# Fitting a minibinder to the surface of FliL

The surface we are looking at has three parts: a patch of strands with exposed backbone and hydrophobic side chains, a loop leading out of that patch, and one face of a neighbouring helix. It belongs to our target, the flagellar protein FliL from Gammaproteobacteria, and a minibinder of 68 residues covers it. Every structure and every effect we discuss comes from computer prediction, and none from measurement.

Here is the target: MQRRRLSLLLIAALLLPFTVSAEEDEAPANQTAYVEMKPSFVGTIGTGPRIQYLKADVALRTEDPAAVSRIEYHDPLIRNALVTLFARQTTDDLSSMDGKEALRATALETVQAVLTEEEGAPLVDDLLFTNLIVQ

And here is the starting binder: SYEDLEDLSPEEKKRSVKRWLYYNLIGNYPGGEFPDDITPEEEARIDELMAKNPNIKKLFEEQLAKKQ

This is the structural model for those sequences.
């Protein structure tokens, strides 16, 4: 009688961890979504009578898939801001991987500023160049 | 590759900048091709956009000034 009750208590003790650990931490993982911006951006490099063009394909990453429709709604404002940025590039800006990374970081901050003004939050956590070509 | 603007008239320089603005801000080019020219209808669309949006007008003026 006593040993069988102790054995049932050991089984019950094993079941207690299931109730505590299984129920509380299965919030949905962050879900990554991408917004591709189309058409490609055409930027300008340099000044004077000869201008070189930059072609950029941009994808915006969000950890909140519900934000996709809000990001897409603001496409004209985001596009205006990025066109302005890409229009101001120099040869030195784009001659190295460090320069390209600085441009990516500035582009991300630019998009986040637009969306923070319009939506109260940055919504986008990364910006990727899926193509970046000096033509 | 460079766009050589040295032989362009003042009006041709303006149209070159408007072509660039139209592509980036309005254009519906599914293949992503940067066009060689702009139509009178497309030019009118960019003129209207600039009239309504001072920031776009400023961008036009900045790009045109790059040809100095």
């Amino acid at each position: 009688m006593q040993r069988r009750r102790l054995s049932l208590l050991l089984i019950a003790a094993l079941l207690l961890p299931f109730t505590v650990s299984a129920e509380e931490d299965e919030a949905p993982a962050n879900q990554t979504a991408y917004v591709e911006m189309k058409p490609s951006f055409v930027g300008t490099i340099g000044t004077g009578p000869r201008i070189q063009y930059l072609k950029a394909d941009v994808a915006l990453r969000t950890e909140d898939p519900a934000a996709v429709s809000r990001i897409e709604y603001h496409d004209p404002l985001i596009r205006n801001a990025l066109v302005t940025l890409f229009a101001r590039q120099t040869t030195d800006d784009l001659s190295s991987m460090d320069g390209k990374e600085a441009l990516r970081a500035t582009a991300l901050e630019t998009v986040q500023a637009v969306l923070t003004e319009e939506e109260g939050a940055p919504l986008v956590d990364d910006l990727l160049f899926t193509n970046l070509i000096v033509q | 590759s460079y766009e050589d603007l040295e032989d362009l008239s003042p009006e041709e320089k303006k149209r070159s900048v408007k072509r660039w603005l139209y592509y980036n801000l309005i254009g519906n080019y599914p293949g992503g091709e940067f066009p060689d020219d702009i139509t009178p209808e497309e030019e009118a669309r960019i003129d209207e956009l600039m009239a309504k949006n001072p920031n776009i007008k400023k961008l036009f003026e900045e790009q045109l000034a790059k040809k100095q």

Each mutant carries one or two swaps and is compared with the template, meaning the best design so far.

## The target's I51 loop and V42 strand

We begin in the binder's third helix with K67Y, which is predicted to bind more tightly and becomes the template. Lysine and tyrosine both rest against target I51, while binder Q63 loses its packing against target T44. An aromatic ring may cover isoleucine better than a flexible, charged chain does, though no new contact appears to explain the gain.

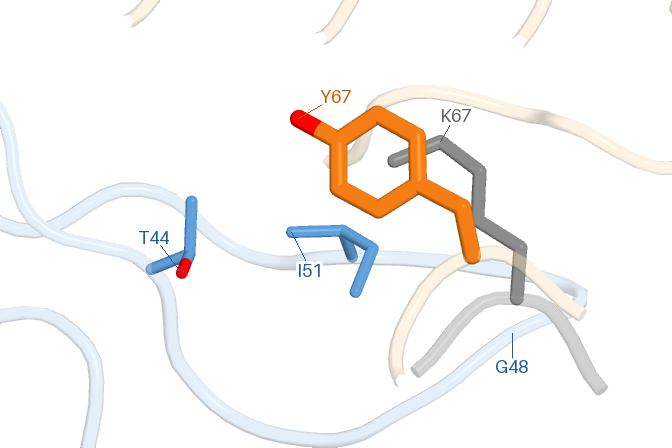
K67Y beside target T44, G48 and I51, with the old side chain in gray, the new one in orange and target residues in blue. In every panel, a dashed line is a polar contact in that particular model; the text follows the consensus of the predictions, so the two can differ.

N24L, in the binder's first helix, is predicted to bind far more weakly. The asparagine hydrogen-bonds to the backbone of target V42, lies against V83 and meets R79 through its own backbone. The mutant cannot be placed reliably on the target. Leucine is similar in size but has no amide, so the bond to V42 is the likely casualty.

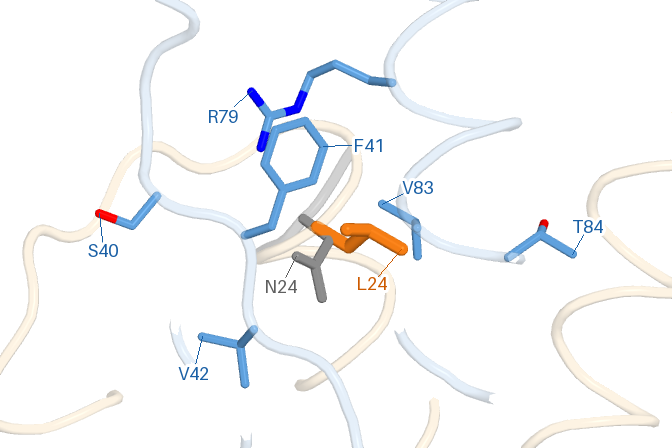
N24L laid onto the template's pose, near target V42, R79 and V83.

Pair L5F, in the binder's N-terminal loop, with L59A, in its third helix, and we get a much poorer predicted binder. In the template, L5 nestles against target P49 and I51, and L59 against target V83 and T84. The mutant's position is uncertain. We may be crowding one site, hollowing out the other, or both.

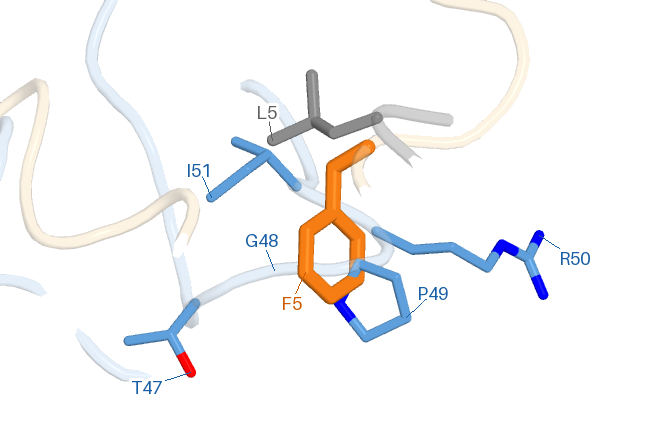
L5F overlaid on the template's pose, with target P49, R50 and I51.

With F34R, in a binder loop, the design is predicted to bind worse. Phenylalanine covers target V42 and Y53, whereas arginine only grazes V42. Binder R19 also loses its hydrogen bond to target Y53, and binder Y23 lets go of target P39 and S40. A charged group seems a poor substitute for a ring on this hydrophobic patch.

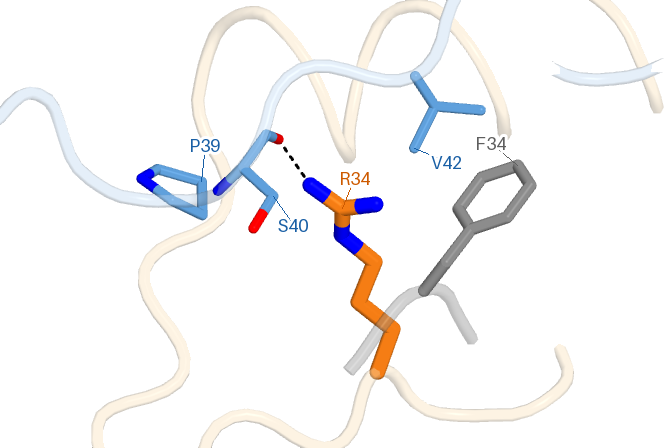
F34R near target P39, S40 and V42, with the template laid onto the mutant's pose.

The mutant combining L5I and F34H is predicted to bind more weakly. Isoleucine keeps the backbone hydrogen bond to target P49 and the packing against P49 and I51, and adds G48. Histidine holds on to target V42 but not Y53, and binder R19 again loses its bond to Y53. That makes the smaller, more polar ring our suspect, although we cannot separate the two swaps.

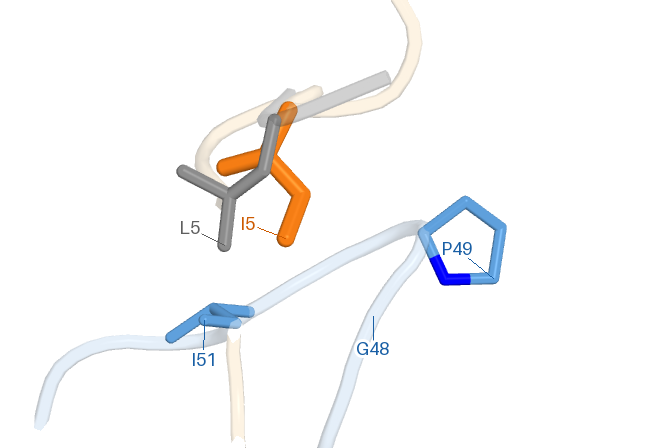
L5I alongside target G48, P49 and I51.

## Along the target's helix

Now take I56N and K66R, both in the binder's third helix: this mutant is predicted to bind better, and both swaps join K67Y in the template. I56 only brushes target N80, and N56 has no lasting partner. R66 keeps the backbone hydrogen bond to target G48, but gives up lysine's contacts with T44, T47 and A87 and sits near the similarly charged R88.

Those local changes do not explain the gain. Elsewhere, binder W20 picks up packing against target Y53, binder L59 reaches target N80, and binder Y67 hydrogen-bonds to Y53, while binder Y23 leaves target P39 and S40. The interface may settle better as a whole, but neither swap can claim the credit alone.

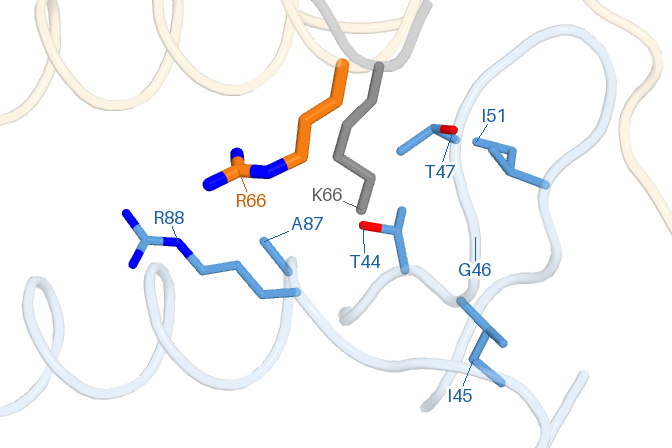
K66R among target residues including T44, T47, A87 and R88.

S1Y together with W20V is predicted to bind far worse. From the binder's first helix, W20 spans target V42, Y53, V83 and A87 and hydrogen-bonds to the V42 backbone. Valine retains only the packing against V42. At the binder's tip, Y1 trades serine's hydrogen bond to the backbone of target Q135 for packing against Y53 and Q135. Losing tryptophan's bridge from strands to helix is the likelier cause, though it is not tested alone.

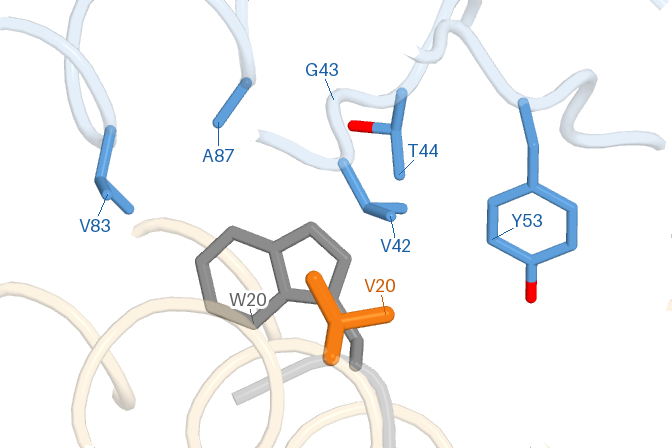
W20V with target V42, Y53, V83 and A87 around it.

N55D, in the binder's third helix, leaves predicted binding about the same, so we keep the template. Asparagine skims target L77 and N80, and aspartate skims only N80. This position is probably too peripheral for the added charge to matter much.

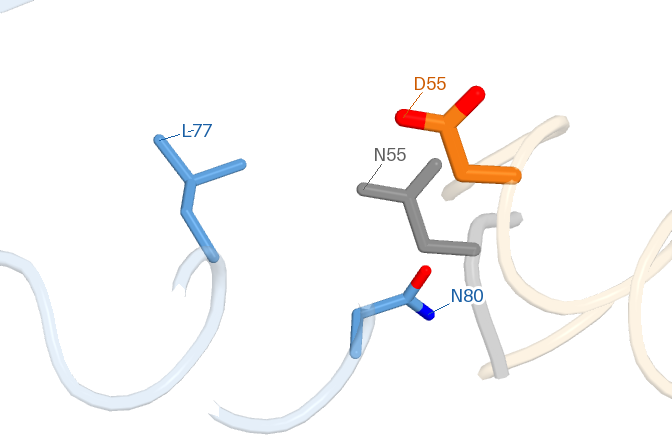
N55D next to target L77 and N80.

## The rim at target R50 and K55

Two loop swaps, D4R and Y29Q, give a poorer predicted binder. Binder D4 lies against target R50, so arginine turns a pair of opposite charges into two positive ones. Binder Y29 leans on target K55 and Q135, with a backbone hydrogen bond to K55, while glutamine makes no persistent contact. Repulsion, lost packing or both could be responsible.

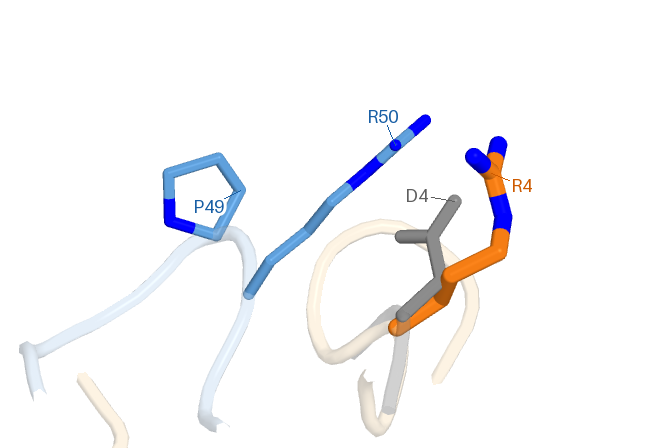
D4R beside target P49 and R50.

In the same binder loops, Y2S with G31Q is predicted to bind about as well as the template, and is not carried forward. Y2 lies against target R50 and Q52. Serine stays on Q52 and hydrogen-bonds to R50, which may make up for the missing ring. Binder G31 has only a glancing contact with target K55, so little seems lost when glutamine finds no regular partner.

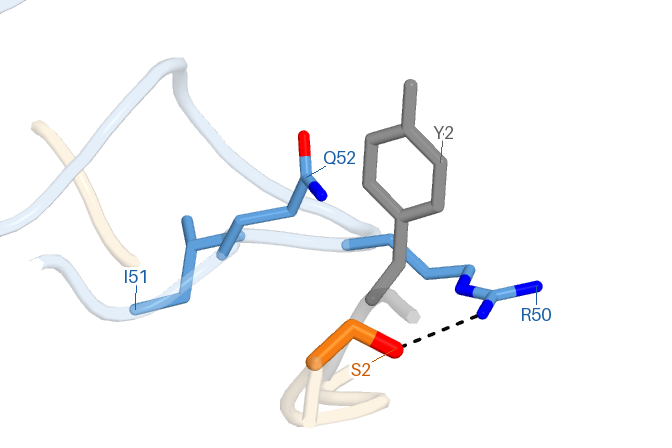
Y2S with target R50, I51 and Q52.

## Around target V83 and V42

We return to the binder's third helix for L59F, which is predicted to bind much more weakly. Leucine fits against target N80 and V83, and with phenylalanine the prediction finds no dependable arrangement. Hydrophobic character alone is apparently not enough. A need for leucine's size and shape would also fit the earlier mutant containing L59A, although that one carries a second swap.

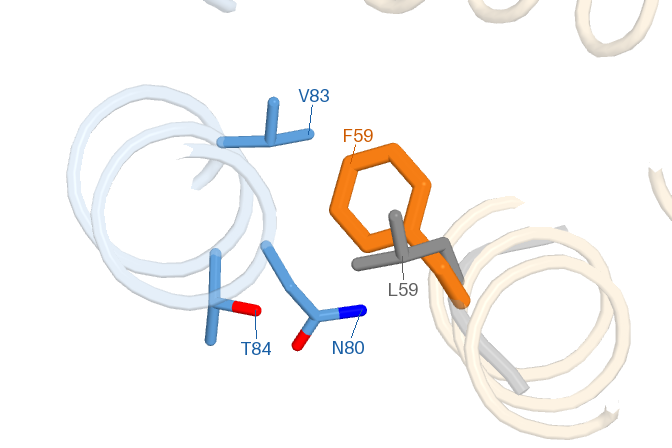
L59F superimposed on the template's pose, facing target N80, V83 and T84.

L25R, in the binder's first helix, makes a far poorer predicted binder. The template's leucine lies along target R79, whose side chain offers a hydrocarbon stalk as well as a charged tip. We have no trustworthy placement for the mutant, but repulsion between two arginines is a plausible reason.

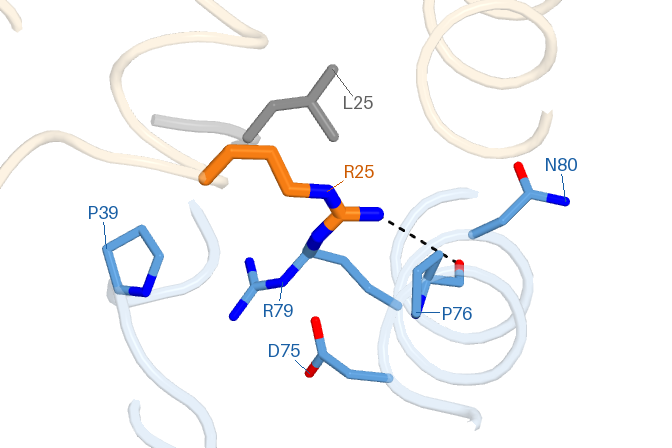
L25R near target P39, P76, R79 and N80.

When Y2E is combined with N24L, the design is predicted to bind far worse. Binder Y2 normally contacts target R50 and Q52, and binder N24 engages target V42, R79 and V83. The new complex is too uncertain for us to read its contacts. Since N24L alone has a similar effect on an earlier template, it could account for this one, and we learn little about glutamate.

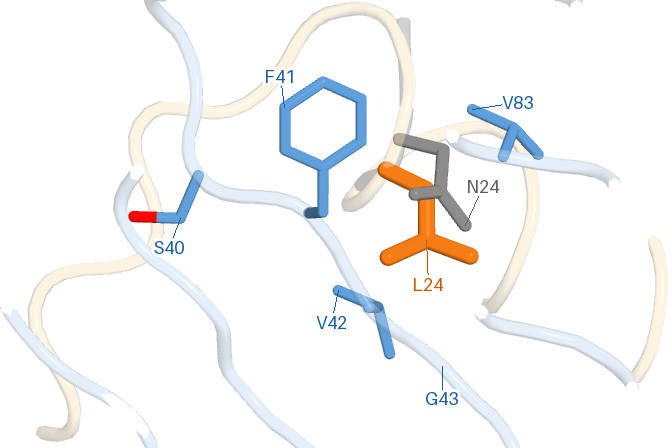
N24L placed on the template's pose, with target F41, V42, G43 and V83.

The pair L25F and G27L is predicted to bind more weakly. Phenylalanine extends leucine's contact with target R79 to N80 and V83, but binder L59 loses its hold on N80. In the loop after the binder's first helix, L27 only grazes target P39, just as glycine does. The ring may compete with L59, or the loop may miss glycine's flexibility.

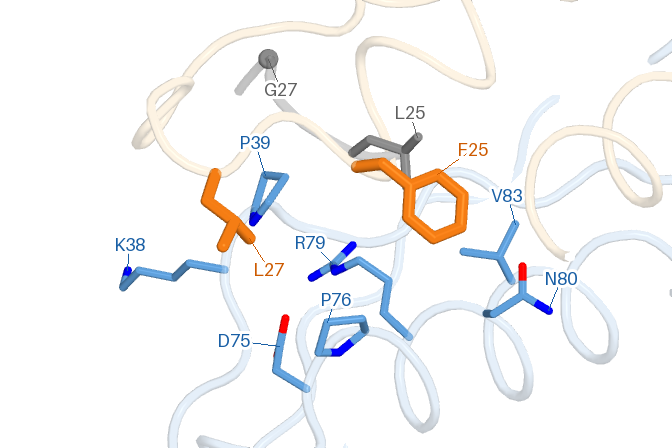
L25F and G27L with target P39, R79, N80 and V83.

With F34V alone, the mutant is predicted to bind much worse. The swap removes the ring that covers target V42 and Y53, and no reliable binding arrangement emerges. Valine is hydrophobic, but probably too short to reach across. Taken with arginine and histidine, it suggests that this position needs both reach and a broad nonpolar face.

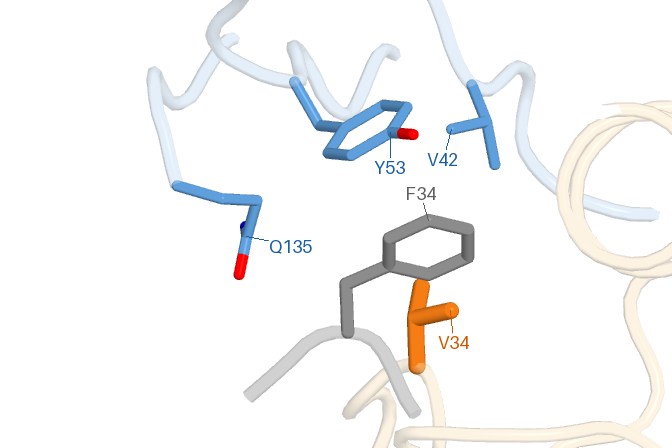
F34V set onto the template's pose, near target V42, Y53 and Q135.

## The binder's N-terminal loop

Put S1D together with E62Q, and we have a poorer predicted binder. Serine's hydrogen bond to the backbone of target Q135 gives way to faint contacts with I51, Q52 and Q135. In the binder's third helix, E62 lightly touches target T84 and R88, and glutamine keeps only T84. Binder R66 gains hydrogen bonds to target T44 and G46, perhaps too little to offset the lost bond or the lost negative charge near R88.

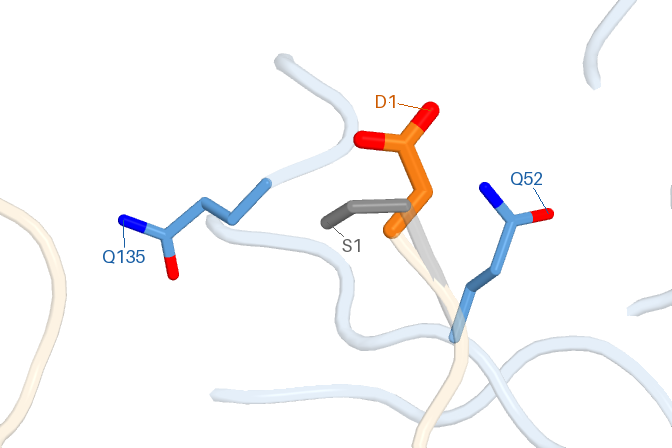
S1D beside target Q52 and Q135.

E3W plus I26F is predicted to bind far more weakly. Binder E3 pairs its backbone with target I51 and hydrogen-bonds to Y53. Tryptophan instead lies across target V42, G43, T44 and Y53, and the binder shifts: its L5 leaves target P49, and its Y2 leaves target Q52. In the binder's first helix, I26F loses a slight contact with target P39. Disrupted loop pairing looks the likelier cause, though either swap may contribute.

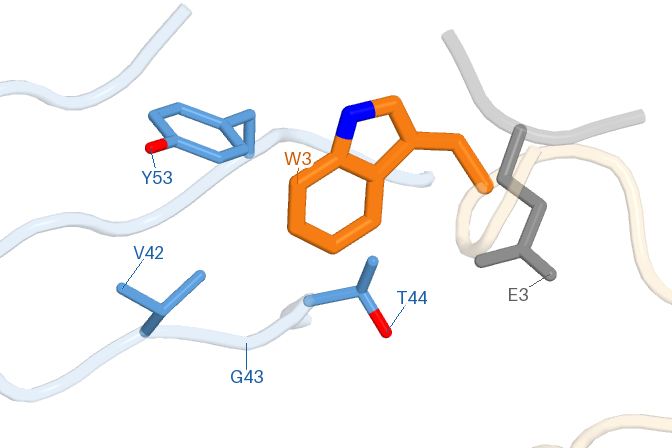
E3W with target V42, G43, T44 and Y53, the template laid onto the mutant's pose.

## The interface as a whole

Our best design carries I56N, K66R and K67Y. It is predicted to bind far more tightly than the starting binder, and its interface is modelled with confidence.

Here is its sequence: SYEDLEDLSPEEKKRSVKRWLYYNLIGNYPGGEFPDDITPEEEARIDELMAKNPNNKKLFEEQLARYQ

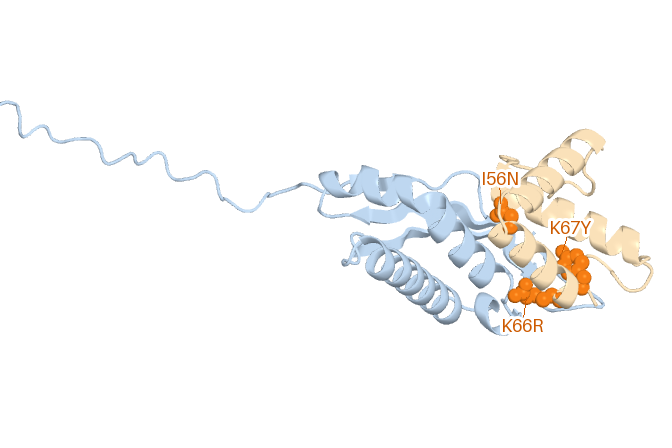
The final complex, with the target in pale blue, the binder in pale orange and the side chains from I56N, K66R and K67Y as orange spheres.

So what does FliL want from a binder? At the centre, the predictions favor side chains that both pack and hydrogen-bond to the backbone of target V42, as binder W20 and N24 do. Around them, they favor a nonpolar ring at binder position 34, over target V42 and Y53, and leucines at binder positions 25 and 59, against the target's helix.

Along the target's loop, they favor keeping binder E3 and L5 paired with the backbone of target I51 and P49, with a tyrosine at binder position 67 over I51. Binder N56 and R66 are supported only as a pair, and the case for S1, E3, D4, L5, W20, Y29 and E62 also rests on double swaps. Binder positions 2, 31 and 55 appear to allow some polar alternatives.

Finally, the predictions argue against putting positive charge beside target R79, and possibly R50, against replacing the amide of binder N24 with a hydrocarbon, and against shrinking the central aromatics or enlarging the leucines that face the target's helix.